# Reading the interface of a minibinder for ComE operon protein 1

The target is bacterial ComE operon protein 1, or possibly one domain of it: MKRLKSIITFSFVLMLISSAGFTTETSSKVNINKATIQELTQLPGIGESTAKNIVAYREKVGGFKTIDELKNVKGIGEKKFERIKDLITTEDKPKEKQNP

The starting design is a 67-residue minibinder: SNEERFFRRAYRRYARELRRAKRRGDEERMISVFASFIELLRENAPDSPLYELYRRRFRELFIRLED

Backbone model:
């Protein structure tokens, strides 16, 4: 009984590590096209009012094409944009491409 | 369906609030109502024709009232 568990356990653990899409975790950037108001307020300098402005703008224009469009949103000026631009994206990074 | 009835009732409630905010000149409230309705849709029927239907109708209402 105890002889088998070591081999199976090691193999199972290695399989989980290599086969789990969870090990290909994307960066924690906020997708401004999909983020909820609550997720948007986690960005530095973004309160609930500005988060709602983001959602309303996104809806009116049919989605952000570039992150630069955030500067068109009421409550987001140049300095605020510079602070958050590296924390946001317009696209999901699914577990698509681990390859080079 | 029960789902469509729920969204239809929610749409009417949010549209009433949107028109009230417009009458008061409360642009911030108008934006809040719009964003909240969109989130309600996404939480309940994101992949459904109901999502697209009510999202489009409310967006058209919002744009018309901004005018």
């Amino acid at each position: 009984m105890k002889r088998l568990k070591s081999i199976i356990t090691f193999s199972f653990v290695l399989m989980l590590i290599s086969s789990a899409g969870f090990t290909t975790e994307t960066s924690s950037k906020v997708n401004i096209n999909k983020a909820t108001i609550q997720e948007l307020t986690q960005l530095p300098g973004i309160g609930e009012s500005t988060a709602k402005n983001i959602v309303a703008y996104r809806e009116k224009v049919g989605g952000f094409k570039t992150i630069d469009e955030l500067k068109n949103v009421k409550g987001i000026g140049e300095k605020k944009f510079e602070r958050i631009k590296d924390l946001i994206t317009t696209e999901d990074k699914p577990k698509e491409k681990q390859n080079p | 369906s029960n789902e469509e009835r729920f969204f239809r009732r929610a749409y009417r409630r949010y549209a009433r609030e949107l028109r009230r905010a417009k009458r008061r000149g409360d642009e911030e409230r108008m934006i809040s109502v719009f964003a909240s309705f969109i989130e309600l849709l996404r939480e309940n029927a994101p992949d459904s024709p109901l999502y697209e239907l009510y999202r489009r109708r409310f967006r058209e209402l919002f744009i018309r009232l901004e005018d």

All structures here are computed, and every verdict on binding comes from a prediction rather than a measurement.

## Contacts along binder helices 2 and 3

The first variant swaps binder Phe62 for tryptophan (Phe62Trp), and predicted affinity falls sharply from that of the starting design, which is the current lead. On helix 3, Phe62 rests against target Lys60, whose long hydrocarbon stem makes a good surface for a flat ring. With tryptophan, the binder can no longer be placed reliably on the target, perhaps because the larger ring does not fit.

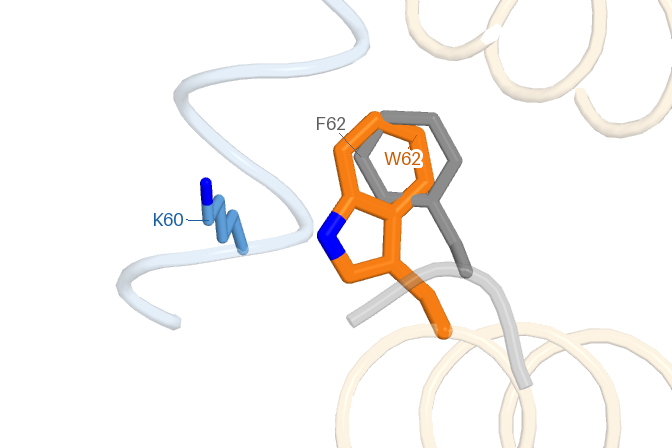
Phe62Trp beside target Lys60, with the old side chain in gray, the new one in orange and target residues in blue. These views use one predicted model apiece and draw its polar contacts as dashes; the text follows the consensus of the predictions, so the two can differ.

With Glu39Gln, the modelled interaction gets much weaker. Glu39, on helix 2, touches target Thr36 and Ile37 and hydrogen-bonds to the Ile37 backbone. Glutamine keeps the length but drops the charge, and the binding mode becomes uncertain. A carboxylate is a strong acceptor for a backbone NH, so the charge may matter here.

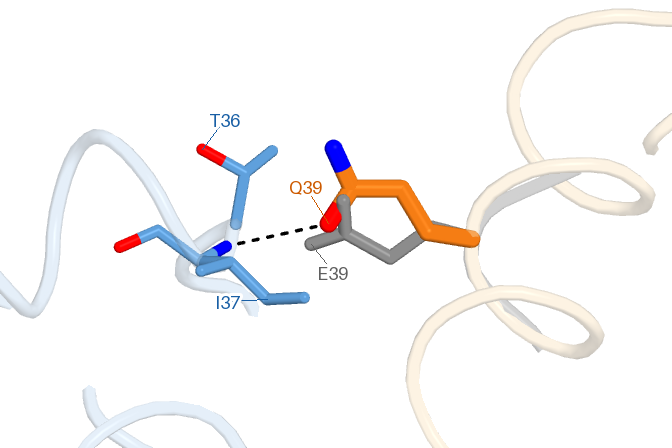
Glu39Gln with target Thr36 and Ile37.

Ala35Lys underperforms the current lead in silico by a wide margin. The alanine methyl on helix 2 nestles against target Lys52 and Val55, whereas the variant finds no dependable position. Lysine probably needs more room than this spot offers, and it would also bring a positive charge near Lys52.

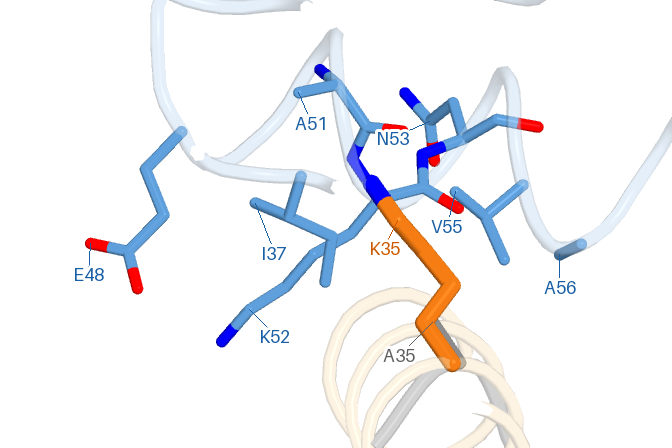
Ala35Lys laid onto the earlier design's pose, with target residues including Lys52, Val55 and Ala56.

Predicted affinity is lower for Glu28Phe. Early in helix 2, Glu28 hydrogen-bonds to target Ser49. A phenyl ring cannot do this, and the modelled complex becomes doubtful. One reading is that a bulky nonpolar group is ill suited to these polar surroundings.

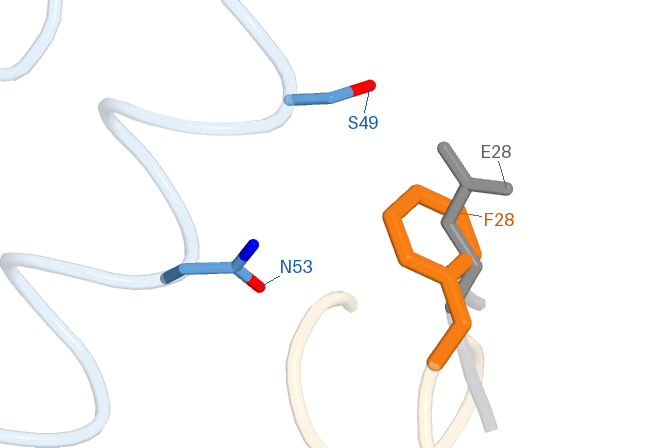
Glu28Phe with target Ser49 and Asn53.

## Helix 3 against target Glu59 and Lys60

Arg55Lys makes predicted affinity fall steeply. Binder Arg55 lies along target Glu59 and forms a salt bridge with it. Lysine is also positive, yet it yields no trustworthy arrangement of the two chains. Arginine's longer reach and flat guanidinium group, well shaped to meet a carboxylate, may be what this pairing needs.

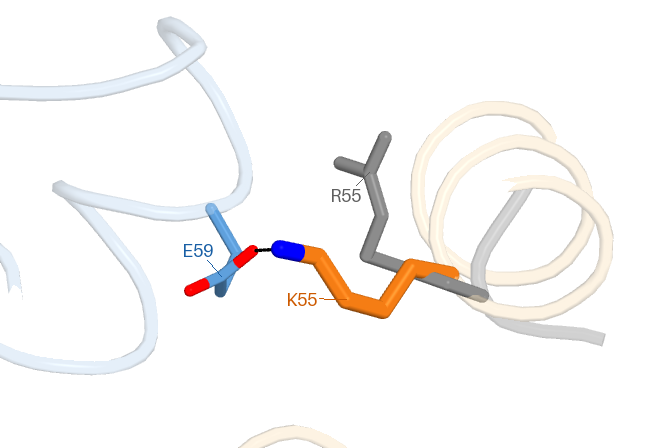
Arg55Lys with target Glu59.

For Glu66Arg, the modelled interaction is far weaker. Glu66, near the binder's C-terminus, makes a salt bridge to target Lys60. Reversing the charge would turn attraction into repulsion, a likely reason why the variant has no well-defined placement.

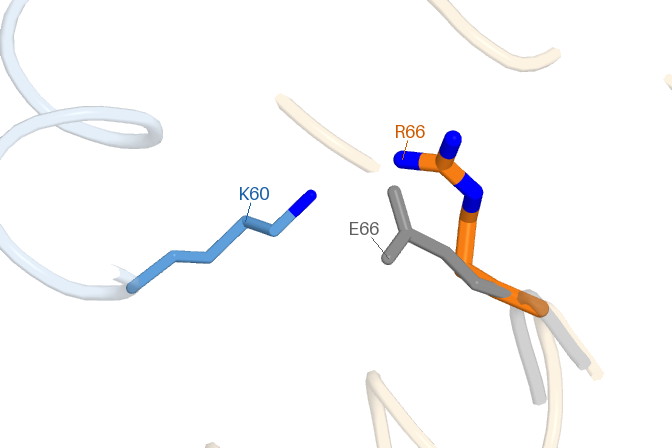
Glu66Arg laid onto the earlier design's pose, beside target Lys60.

Phe62Ser also leaves predicted affinity much lower. A small polar serine offers little of the surface that the ring presents to target Lys60, and the docking is again unreliable. Together with the tryptophan variant, this suggests that both size and nonpolar character matter at binder position 62.

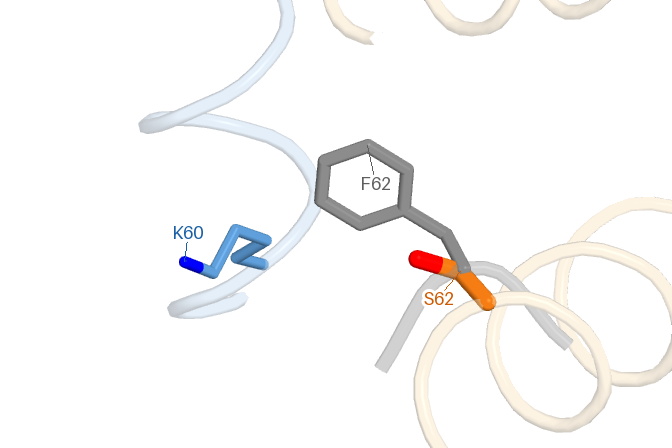
Phe62Ser laid onto the earlier design's pose, beside target Lys60.

## The target's loop and neighbouring helix

Arg42Asp heavily underperforms in silico. Late in helix 2, Arg42 leans on target Lys34, a loop residue, and hydrogen-bonds to its backbone, while sitting near the like-charged target Arg58. Aspartate would remove that repulsion, but it is short and cannot donate a hydrogen bond to a backbone carbonyl. No convincing complex emerges, so the loop contact appears to outweigh the awkward charge.

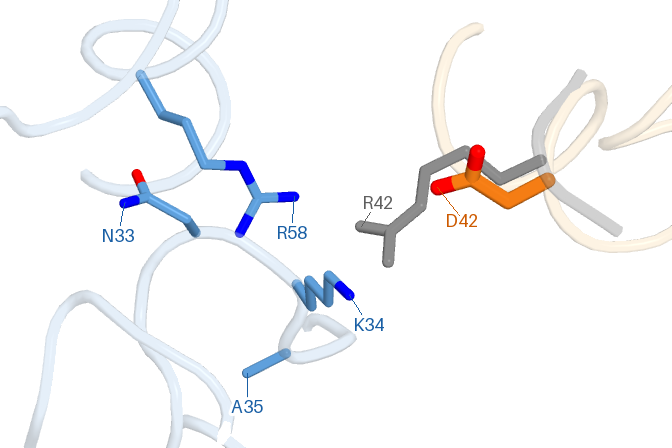
Arg42Asp laid onto the earlier design's pose, with target Asn33, Lys34, Ala35 and Arg58.

Predicted affinity falls a long way with Ala35Phe. A ring replaces the methyl that meets target Lys52 and Val55, and the binder's position becomes unresolved. Since a charged and a nonpolar replacement both fare badly, bulk is the likeliest common cause.

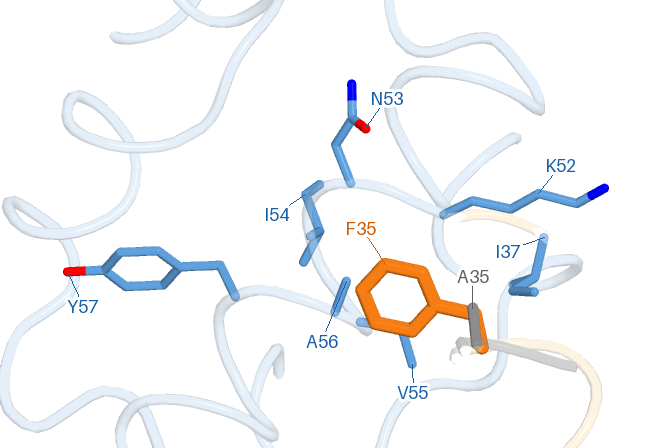
Ala35Phe laid onto the earlier design's pose, with target residues including Lys52, Val55 and Ala56.

The modelled interaction gets far weaker with Glu66Met. Methionine is close to glutamate in length but cannot form the salt bridge to target Lys60, and the model settles on no clear binding mode. Because this swap adds no repulsion, losing the negative charge seems to be damaging in itself.

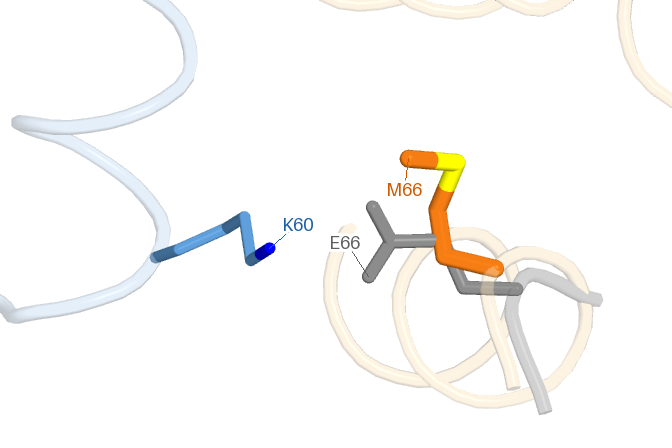
Glu66Met laid onto the earlier design's pose, beside target Lys60.

Phe62Ala gives a much lower predicted affinity. Trimming the ring to a methyl removes most of the surface available to target Lys60, and the placement cannot be trusted. Alanine is nonpolar and favors helices, so the missing ring probably explains the serine result too.

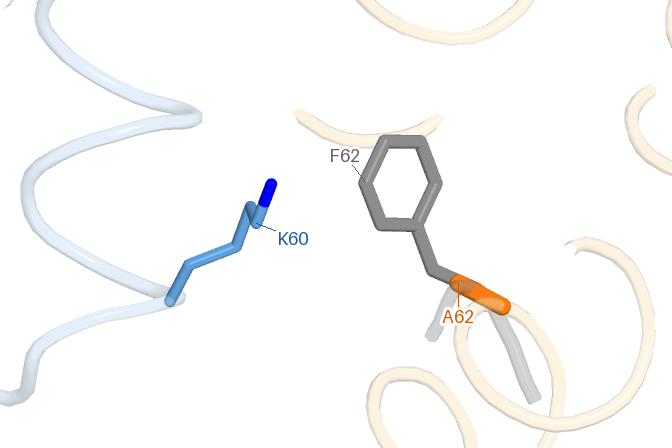
Phe62Ala laid onto the earlier design's pose, beside target Lys60.

## Along binder helix 2

With Ser36Leu, predicted affinity rises. Ser36 has no consistent contact with the target, while leucine reaches target Lys52 and lies against it. The gain plausibly comes from covering the lysine's hydrocarbon stem, and leucine's preference for helices may help. This variant becomes the current lead.

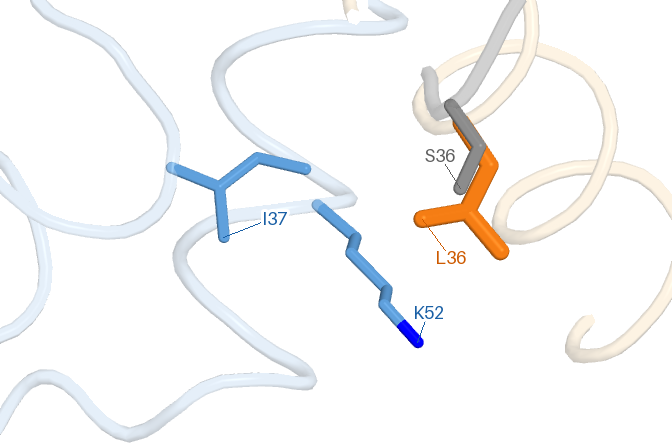
Ser36Leu with target Ile37 and Lys52.

Ile31Asn, added to that design, outperforms it in silico. Ile31 simply touches target Asn53. Asparagine keeps that contact, adds a hydrogen bond to Asn53 and also meets target Ala56. Elsewhere, binder Arg59 on helix 3 gains hydrogen bonds to the backbone of target Glu59 and Lys60. An amide is a natural partner for another amide, though the benefit may be shared between the local and distant changes. The current lead now carries Ser36Leu and Ile31Asn.

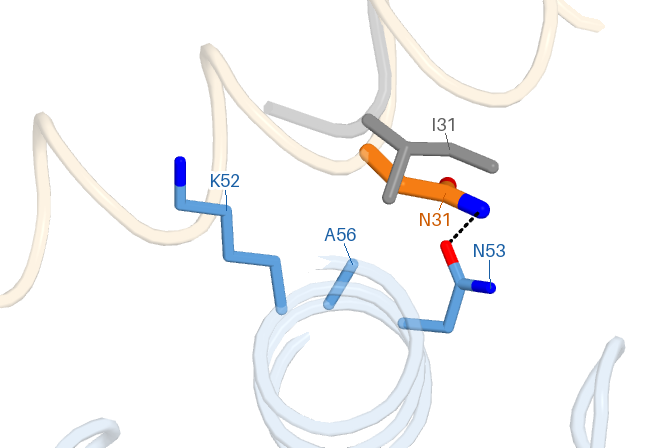
Ile31Asn with target Lys52, Asn53 and Ala56.

Glu39Asp has a lower predicted affinity than the current lead. Like glutamate, aspartate touches target Thr36 and Ile37 and hydrogen-bonds to the Ile37 backbone, so the contacts alone do not explain the drop. The shorter side chain may reach with poorer geometry. The loss is milder than with glutamine, consistent with a role for charge, although the two swaps are made in different leads.

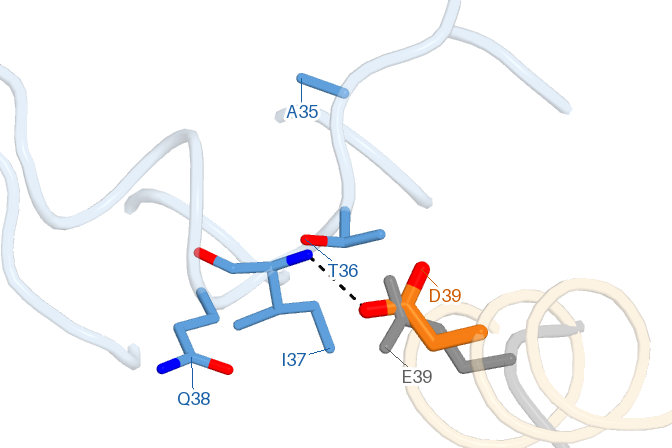
Glu39Asp with target Ala35, Thr36, Ile37 and Gln38.

Predicted affinity is about the same after Glu28Asp. The hydrogen bond to target Ser49 disappears, and aspartate instead meets target Lys74 in a salt bridge. One polar interaction seems to compensate for the other, implying that the Ser49 bond is replaceable. The current lead keeps Glu28.

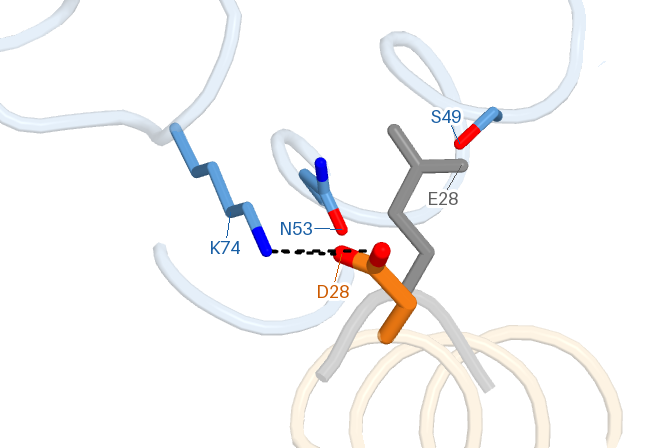
Glu28Asp with target Ser49, Asn53 and Lys74.

Glu43Gln leaves the modelled interaction essentially unchanged and is not carried forward. Neither side chain makes lasting contact with the target. The same chemical change that is so costly at binder position 39 appears harmless roughly one helical turn away, where it has no partner to lose.

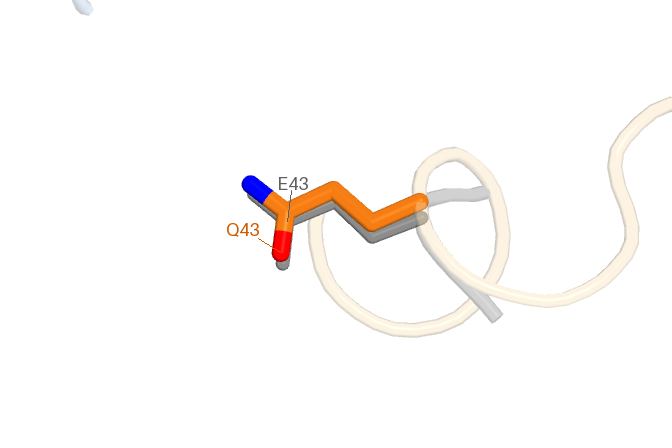
Glu43Gln, with no target residue close enough to be drawn.

Glu27Pro performs on a par with the current lead in silico, and it too is set aside. Neither residue steadily engages the target. Proline usually disrupts helices, but it is probably tolerated here because a helix's first turn does not need its backbone NH groups for internal hydrogen bonds.

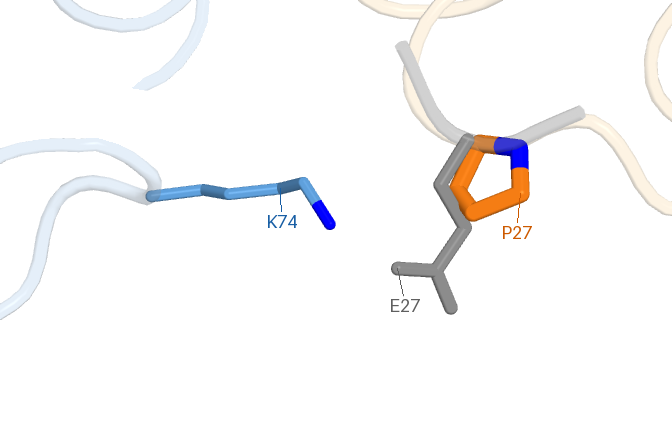
Glu27Pro with target Lys74.

## Binder position 62 and target Lys60

Phe62Ala is tried again, now alongside Leu36 and Asn31, and predicted affinity falls sharply. The current lead still sets its ring against target Lys60, and without the ring the complex is once more uncertain. The gains on helix 2 apparently cannot substitute for this contact on helix 3.

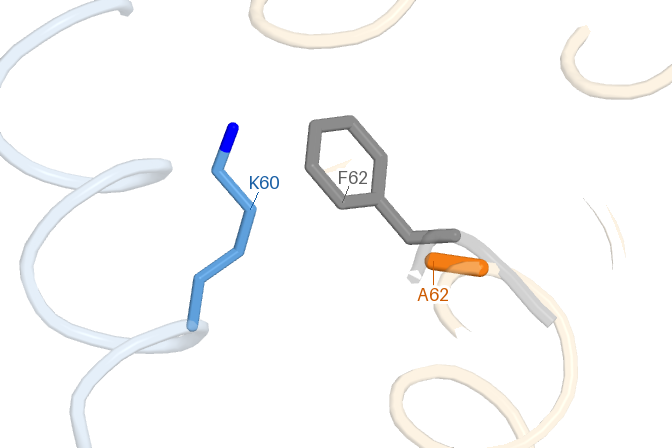
Phe62Ala with target Lys60.

## What the target wants from a binder

The best design overall combines Ser36Leu and Ile31Asn. Its predicted affinity is much higher than the starting design's, and its interface is modelled with confidence.

Its sequence is: SNEERFFRRAYRRYARELRRAKRRGDEERMNSVFALFIELLRENAPDSPLYELYRRRFRELFIRLED

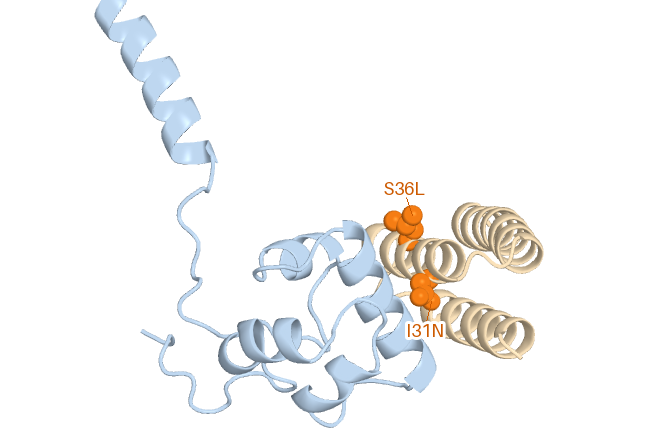
The whole final complex, with the target in pale blue, the binder in pale orange and the side chains that differ from the start as orange spheres.

On binder helix 3, the predictions favor phenylalanine at 62 and a negative charge at 66, both addressing target Lys60, and arginine at 55 for target Glu59. In the final model, binder Arg59 holds the backbone of those target residues, while Phe34, Ile38 and Ile63 add nonpolar contact in the same area, though none of these is tested by a swap.

On helix 2, they favor asparagine at 31 for target Asn53, a small alanine at 35 against target Lys52 and Val55, and leucine at 36 to cover Lys52, which binder Ser32 also hydrogen-bonds. The target's loop and the start of the following helix are best served by binder Arg42 and Glu39, which bond to the backbone at Lys34 and Ile37. Binder position 28 accepts either acidic residue, and positions 27 and 43 tolerate the swaps tried.

The predictions argue against bulk at binder position 35, an aromatic ring at 28, a larger or much smaller side chain at 62, and giving up the existing charge at 39, 42 or 66. Even conservative swaps, such as lysine at 55 or aspartate at 39, lower predicted affinity, suggesting that this target asks for the right reach and shape as well as the right charge.